Scientist: The target is the bacterial nicotinamide-nucleotide amidohydrolase PncC: MDTYLISRAVAEVGECLRVQKHFLATAESCTGGLLASTLTDTPGSSEWFAGSVVAYSNAVKNKLLGVPDETLEQHGAVSEPVVLAMARGVLETIGADVSVAVSGIAGPSGGTPEKPVGTVWIAWAWPGGSRAKRYNFQGTRDQVKSQTVMAAINGLLGVTK

The starting design is a 91-residue minibinder: HDDDDRADRDYRYRIRSRDDDGDEYELLVEKSKDHVTVTIGSKASDIDVTVRFPLGNVERSVRIVKRIFSRLTKFDDIESFLERFEALLRS

Where do they meet?

Colleague: The binder's fourth strand pairs with the target strand around Ser52 and Val54, while its second helix lies against target Phe23, Leu64, Thr93 and Ile94. Every structure and binding outcome here is a computational prediction, not a measurement.

Scientist: Binder Arg52, on that fourth strand, touches target Ser37 and hydrogen-bonds to Thr40. What does Arg52Ile do?

Colleague: Predicted affinity is higher, and this becomes the running best. Isoleucine keeps the backbone pairing with target Ser52 and packs against Gly33, Ala36 and Val54, while binder His35 takes over Ser37 and Thr40. A compact nonpolar side chain probably suits that patch better.

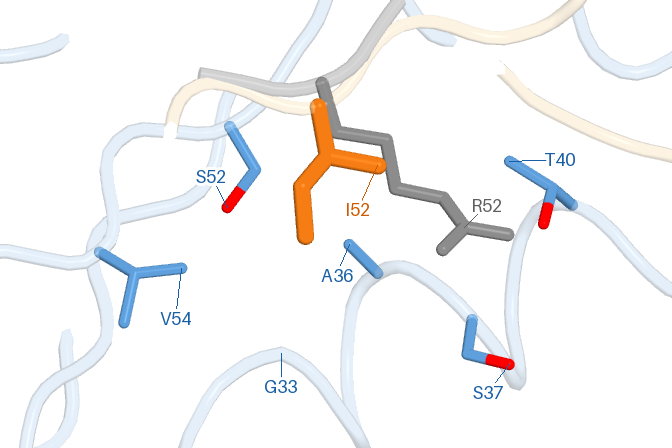
Arg52Ile near target Gly33, Ala36, Thr40 and Val54, with the old side chain gray, the new one orange and target residues blue. Dashes in these pictures mark polar contacts in a single prediction; the text follows the consensus of the predictions, so the two can differ.

Scientist: In the second helix, Arg71 contacts target Leu64, Glu92 and Thr93, and Leu72 touches target Lys63 and Leu64. How about Arg71Thr with Leu72Glu?

Colleague: A large predicted loss. Threonine makes no steady contact, giving up a salt bridge and a hydrogen bond, and glutamate keeps only target Leu64. Poorer nonpolar cover for that leucine may be responsible, though the substitutions aren't separated.

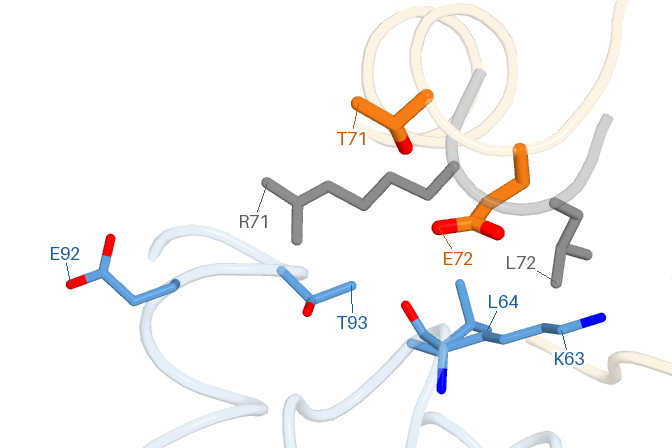
Arg71Thr and Leu72Glu with target Lys63, Leu64, Glu92 and Thr93.

Scientist: Binder Val49 rests on target Val60 and Leu64. What if Val49Ile is paired with Arg71Tyr, replacing the salt bridge partner of target Glu92?

Colleague: Predicted affinity is about level. Isoleucine keeps valine's contacts, and tyrosine lies against target Leu64 and Thr93. The salt bridge therefore seems dispensable when packing remains.

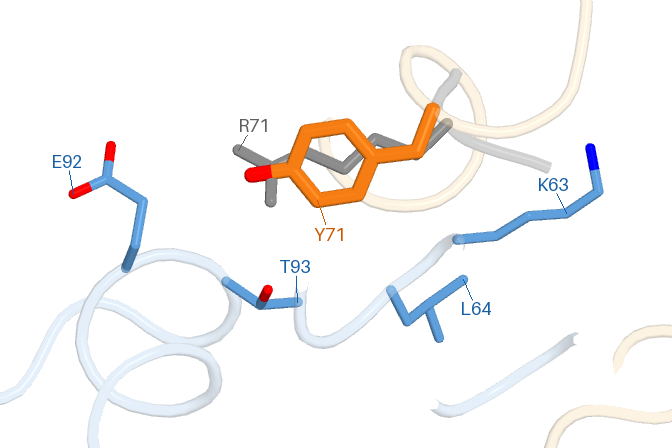
Arg71Tyr with target Leu64, Glu92 and Thr93.

Scientist: Binder Arg60 packs against target Phe23 and Ala50 and hydrogen-bonds to the backbone of Ser46 and Phe49. And Arg60Trp, with Leu72Met at the Lys63 and Leu64 contact?

Colleague: That candidate is less likely to bind, by the model. Tryptophan touches target Ala50 and Gly95 but loses Phe23 and the hydrogen bonds; methionine retains only Leu64. The rigid ring may fit poorly, but either substitution could be responsible.

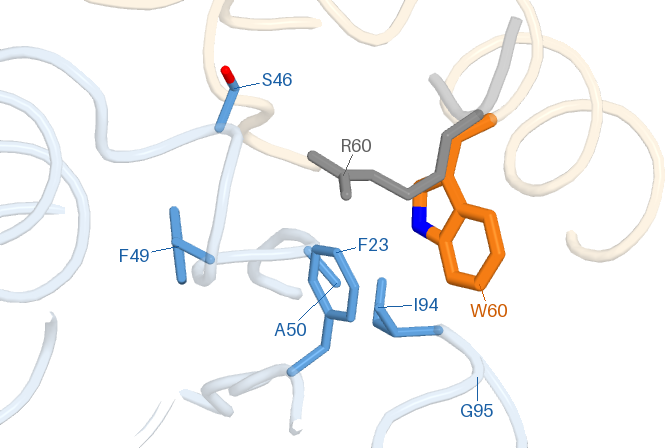
Arg60Trp with target Phe23, Ser46, Phe49, Ala50 and Gly95.

Scientist: Binder Asp8 has no steady target contact, while His35 touches target Ser37 and hydrogen-bonds to Thr40. What about Asp8Ser with His35Asn?

Colleague: The prediction hardly moves. Serine also makes no steady contact. Asparagine loses target Ser37 but still bonds to Thr40, so a smaller polar group appears sufficient.

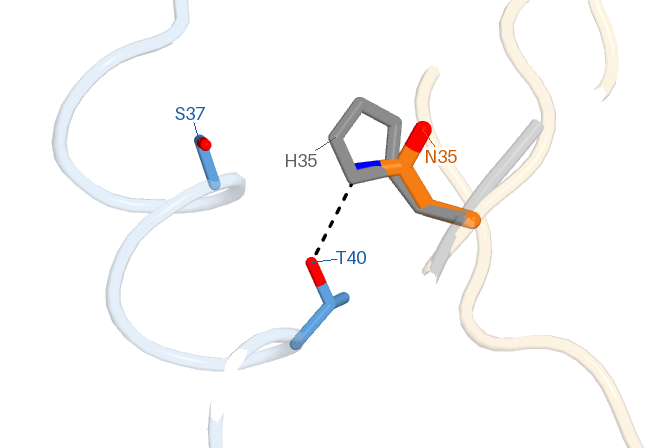
His35Asn with target Ser37 and Thr40.

Scientist: Binder Phe53 only grazes target Ala50 and Gly51. Suppose Phe53Met comes with Arg60Met, at the arginine that bonds to the target's backbone?

Colleague: Predicted affinity is essentially unchanged. Position 53 stays marginal, and Met60 packs against target Phe23 and Ala50 without those bonds. This suggests that a long, flexible side chain can serve there without a charge.

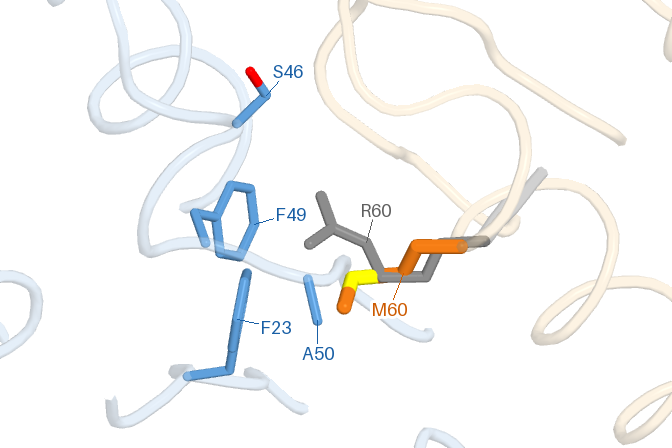
Arg60Met with target Phe23, Ser46, Phe49 and Ala50.

Scientist: Binder Asp34 touches target Thr40, near the like-charged Asp41, and Pro54 sits against target Ser45, Ser46 and Phe49. How do Asp34Asn and Pro54Asn fare?

Colleague: They bring a predicted loss. Asn34 hydrogen-bonds to target Asp41 and Asn54 to Ser45, but the Phe49 contact goes, as does binder Leu55's backbone bond to Ser46. Proline's packing and rigidity may be worth more than the added polar contacts.

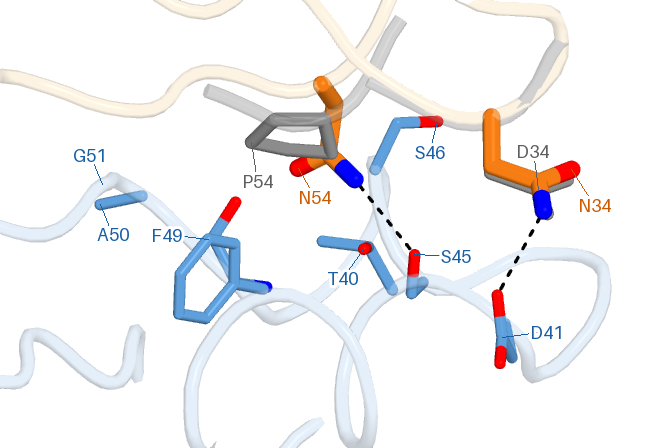
Pro54Asn and Asp34Asn with target Thr40, Asp41, Ser45, Ser46 and Phe49.

Scientist: Binder Asp46 bonds through its backbone to target Ser57, and Arg67 bonds to the backbone of target Thr93 and Ile94. What happens with Asp46Phe and Arg67Met?

Colleague: Predicted affinity is lower. Phenylalanine only brushes target Ser57, and methionine Thr93. Both seem to surrender hydrogen bonds without gaining useful packing, and their shares of the loss are unknown.

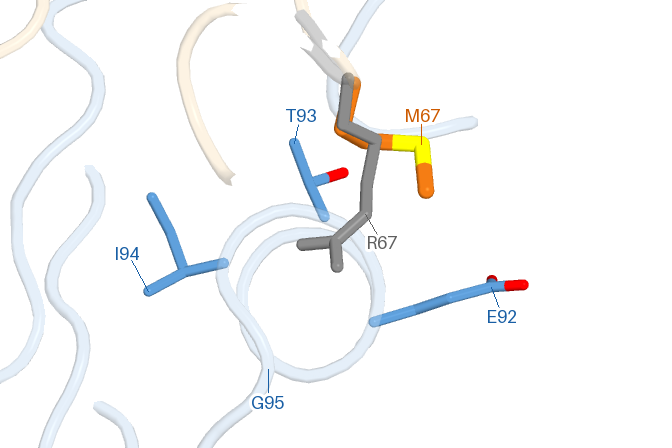
Arg67Met with target Glu92, Thr93, Ile94 and Gly95.

Scientist: Binder Thr50 pairs backbones with target Val54 and packs against it. What does Thr50Ile give?

Colleague: No real predicted change. Isoleucine keeps both interactions and reaches target Tyr56, but binder Ile52 loses its Val54 contact. The gain and loss may cancel.

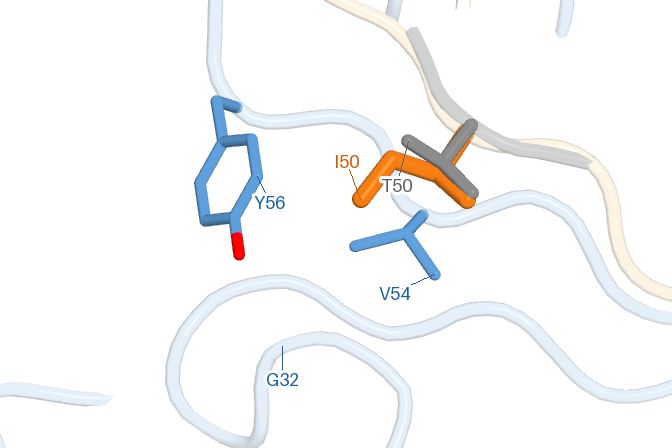
Thr50Ile with target Val54 and Tyr56.

Scientist: Take Arg67Ser, at those bonds to the target's Thr93 and Ile94 backbone, with Leu72Phe, against target Lys63 and Leu64.

Colleague: By the model, it is less likely to bind. Serine makes no steady contact, while phenylalanine keeps leucine's partners. Binder Arg71 also loses its salt bridge. The shortened reach at 67 or the bulk at 72 could be unsettling the helix.

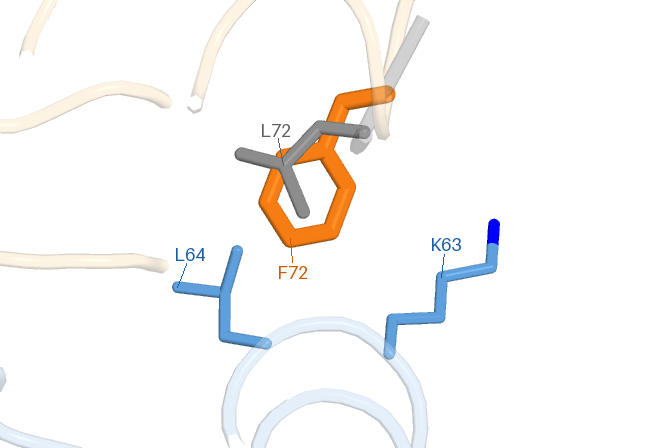
Leu72Phe with target Lys63 and Leu64.

Scientist: What about Thr50Ala, opposite target Val54, with Arg71Leu, where arginine contacts target Leu64, Glu92 and Thr93?

Colleague: A predicted gain, so both join Ile52 in the running best. Alanine keeps the Val54 interactions, leucine touches only target Leu64, and binder Asp48 gains backbone hydrogen bonds with target Ser57. Although binder Arg67 loses its hydrogen bonds, the strand may now seat better. Neither substitution can take the credit alone.

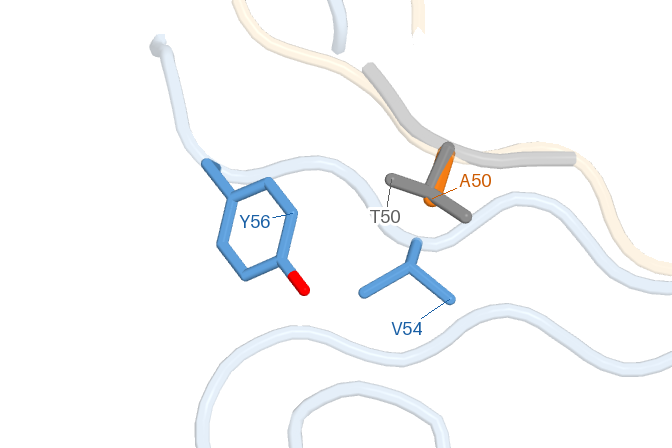
Thr50Ala with target Val54 and Tyr56.

Scientist: Binder Val49 still lies on target Val60 and Leu64. And Val49Met?

Colleague: Predicted affinity stays about the same. Methionine touches the same residues, so this nonpolar patch apparently accepts a longer chain without rewarding it.

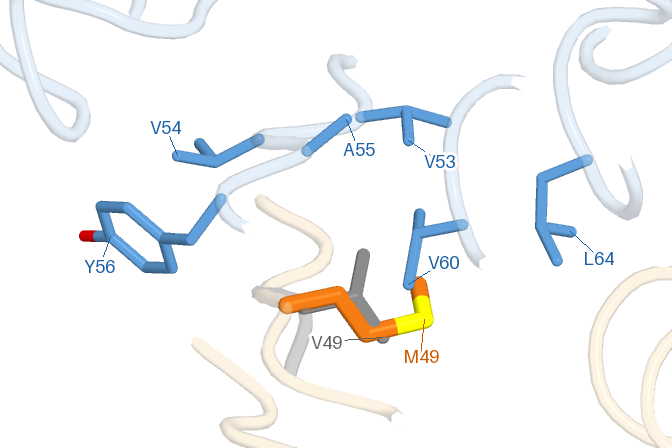
Val49Met with target Val60, Leu64 and the neighboring Val53 to Tyr56.

Scientist: Binder Tyr13 has no steady target contact. Asp48 packs against target Tyr56 and pairs backbones with Tyr56 and Ser57. How does Tyr13Ala with Asp48Arg do?

Colleague: Predicted affinity falls. Arginine keeps target Tyr56 and a bond to Ser57, but loses the backbone pairing with Ser57. The strand may be held less well, though Ala13, still without target contacts, could also affect the binder's fold.

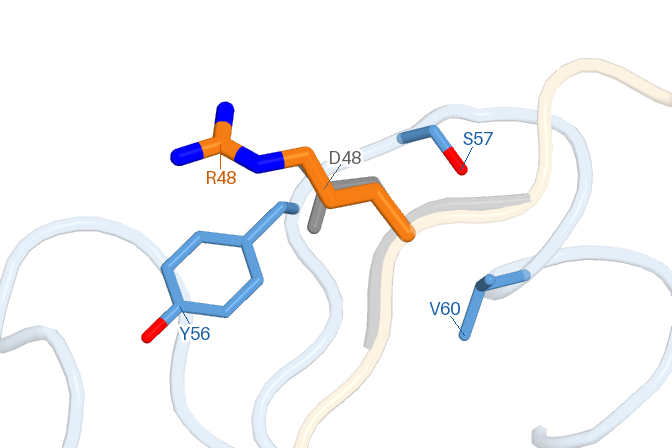
Asp48Arg with target Tyr56, Ser57 and Val60.

Scientist: Binder Ile47 packs against target Val60 and Lys63. What does Ile47Ala do?

Colleague: The model makes it less likely to bind. Alanine has no steady contact, and binder Asp48 loses its bonds to target Ser57. Isoleucine's bulk probably anchors this end of the strand.

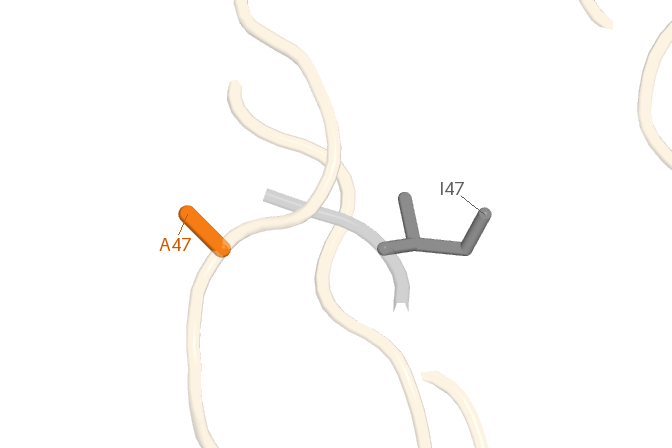
Ile47Ala, with the old binder laid onto the new pose and no target residue close enough to draw.

Scientist: And Asp48Ser, beside target Tyr56 and Ser57, with Val49Phe, over target Val60 and Leu64?

Colleague: The result is a predicted loss. Serine keeps target Tyr56 but loses Ser57, while phenylalanine touches the same residues as valine. Either the change at 48 or crowding by the ring might pull the strand from Ser57.

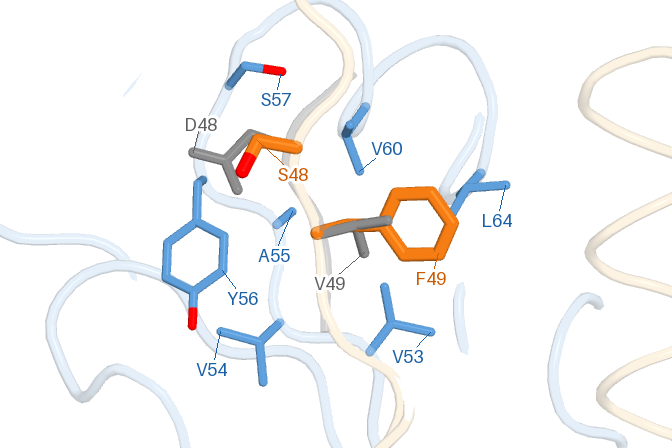
Asp48Ser and Val49Phe with target Tyr56, Ser57, Val60 and Leu64.

Scientist: Binder Pro54 now touches target Ser46 and Phe49. What about Pro54Ile?

Colleague: Predicted affinity is far lower. Isoleucine makes no steady contact, and binder Asp34 and His35 lose their hold on target Thr40. Since asparagine also featured in a loss here, proline's shape and backbone constraint probably matter more than nonpolar character alone.

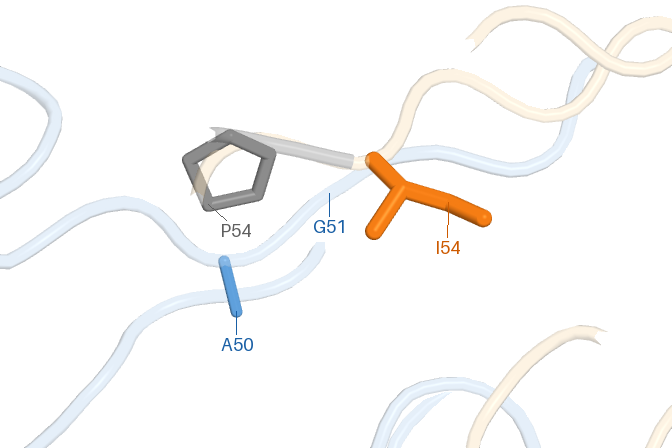
Pro54Ile near target Ala50 and Gly51, with the old binder laid onto the new pose.

Scientist: Binder Ser32 has no steady target contact, and Asp46 touches target Ala59 besides bonding to Ser57. What comes of Ser32Arg with Asp46Gly?

Colleague: The prediction is little changed. Arginine finds no steady partner. Glycine loses target Ala59 but keeps the Ser57 bond, which suggests the backbone does the useful work at 46.

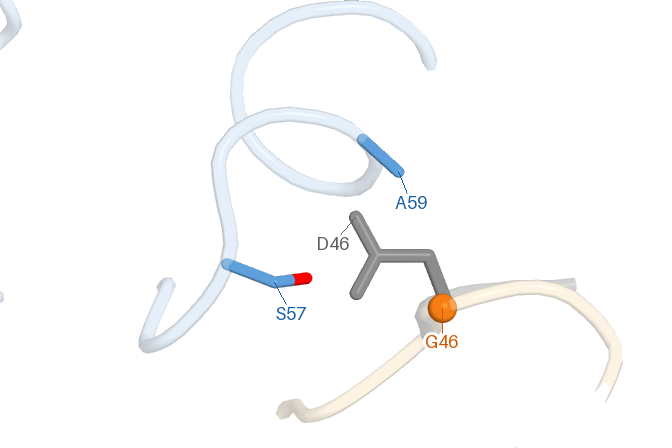
Asp46Gly with target Ser57 and Ala59.

Scientist: And Asp48Asn, where aspartate engages target Tyr56 and Ser57?

Colleague: Predicted affinity holds steady. Asparagine preserves all those contacts, so aspartate's size and shape seem to count for more than its charge.

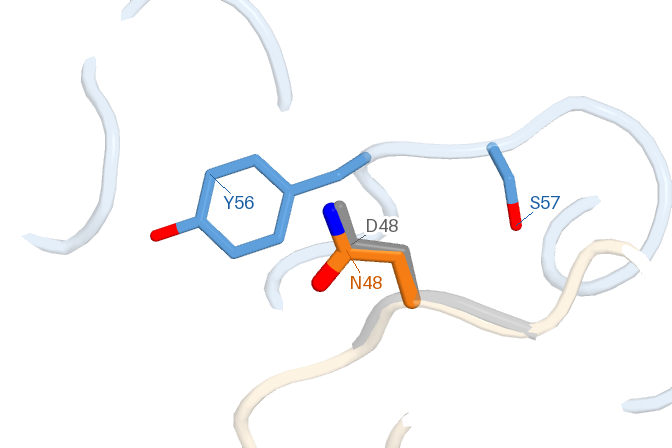
Asp48Asn with target Tyr56 and Ser57.

Scientist: Which design comes out best overall?

Colleague: The one carrying Thr50Ala, Arg52Ile and Arg71Leu. It has a confidently predicted interface and is far more likely to bind than the start, by the model. Its sequence is: HDDDDRADRDYRYRIRSRDDDGDEYELLVEKSKDHVTVTIGSKASDIDVAVIFPLGNVERSVRIVKRIFSLLTKFDDIESFLERFEALLRS

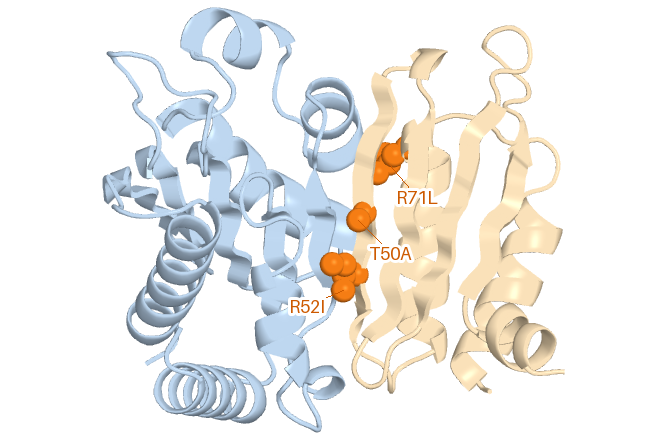
The final complex, with the target pale blue, the binder pale orange and side chains that differ from the start as orange spheres.

Scientist: So what does this target want from a binder?

Colleague: The predictions favor a strand whose backbone pairs with target Ser52, Val54, Tyr56 and Ser57. Along it, they favor isoleucine at binder positions 47 and 52, aspartate or asparagine at 48, a medium nonpolar residue at 49, and proline at 54.

In the helix, they favor arginine or methionine at 60 and leucine at 72, against target Leu64. Alanine at 50 and leucine at 71 are favored as a pair, with no need for the salt bridge to target Glu92.

They argue against shrinking binder Ile47 or replacing Pro54. More tentatively, since these came in pairs, they disfavor aromatic rings at 46, 49 and 60, arginine or serine at 48, threonine at 71, and replacing Arg67 or Leu72.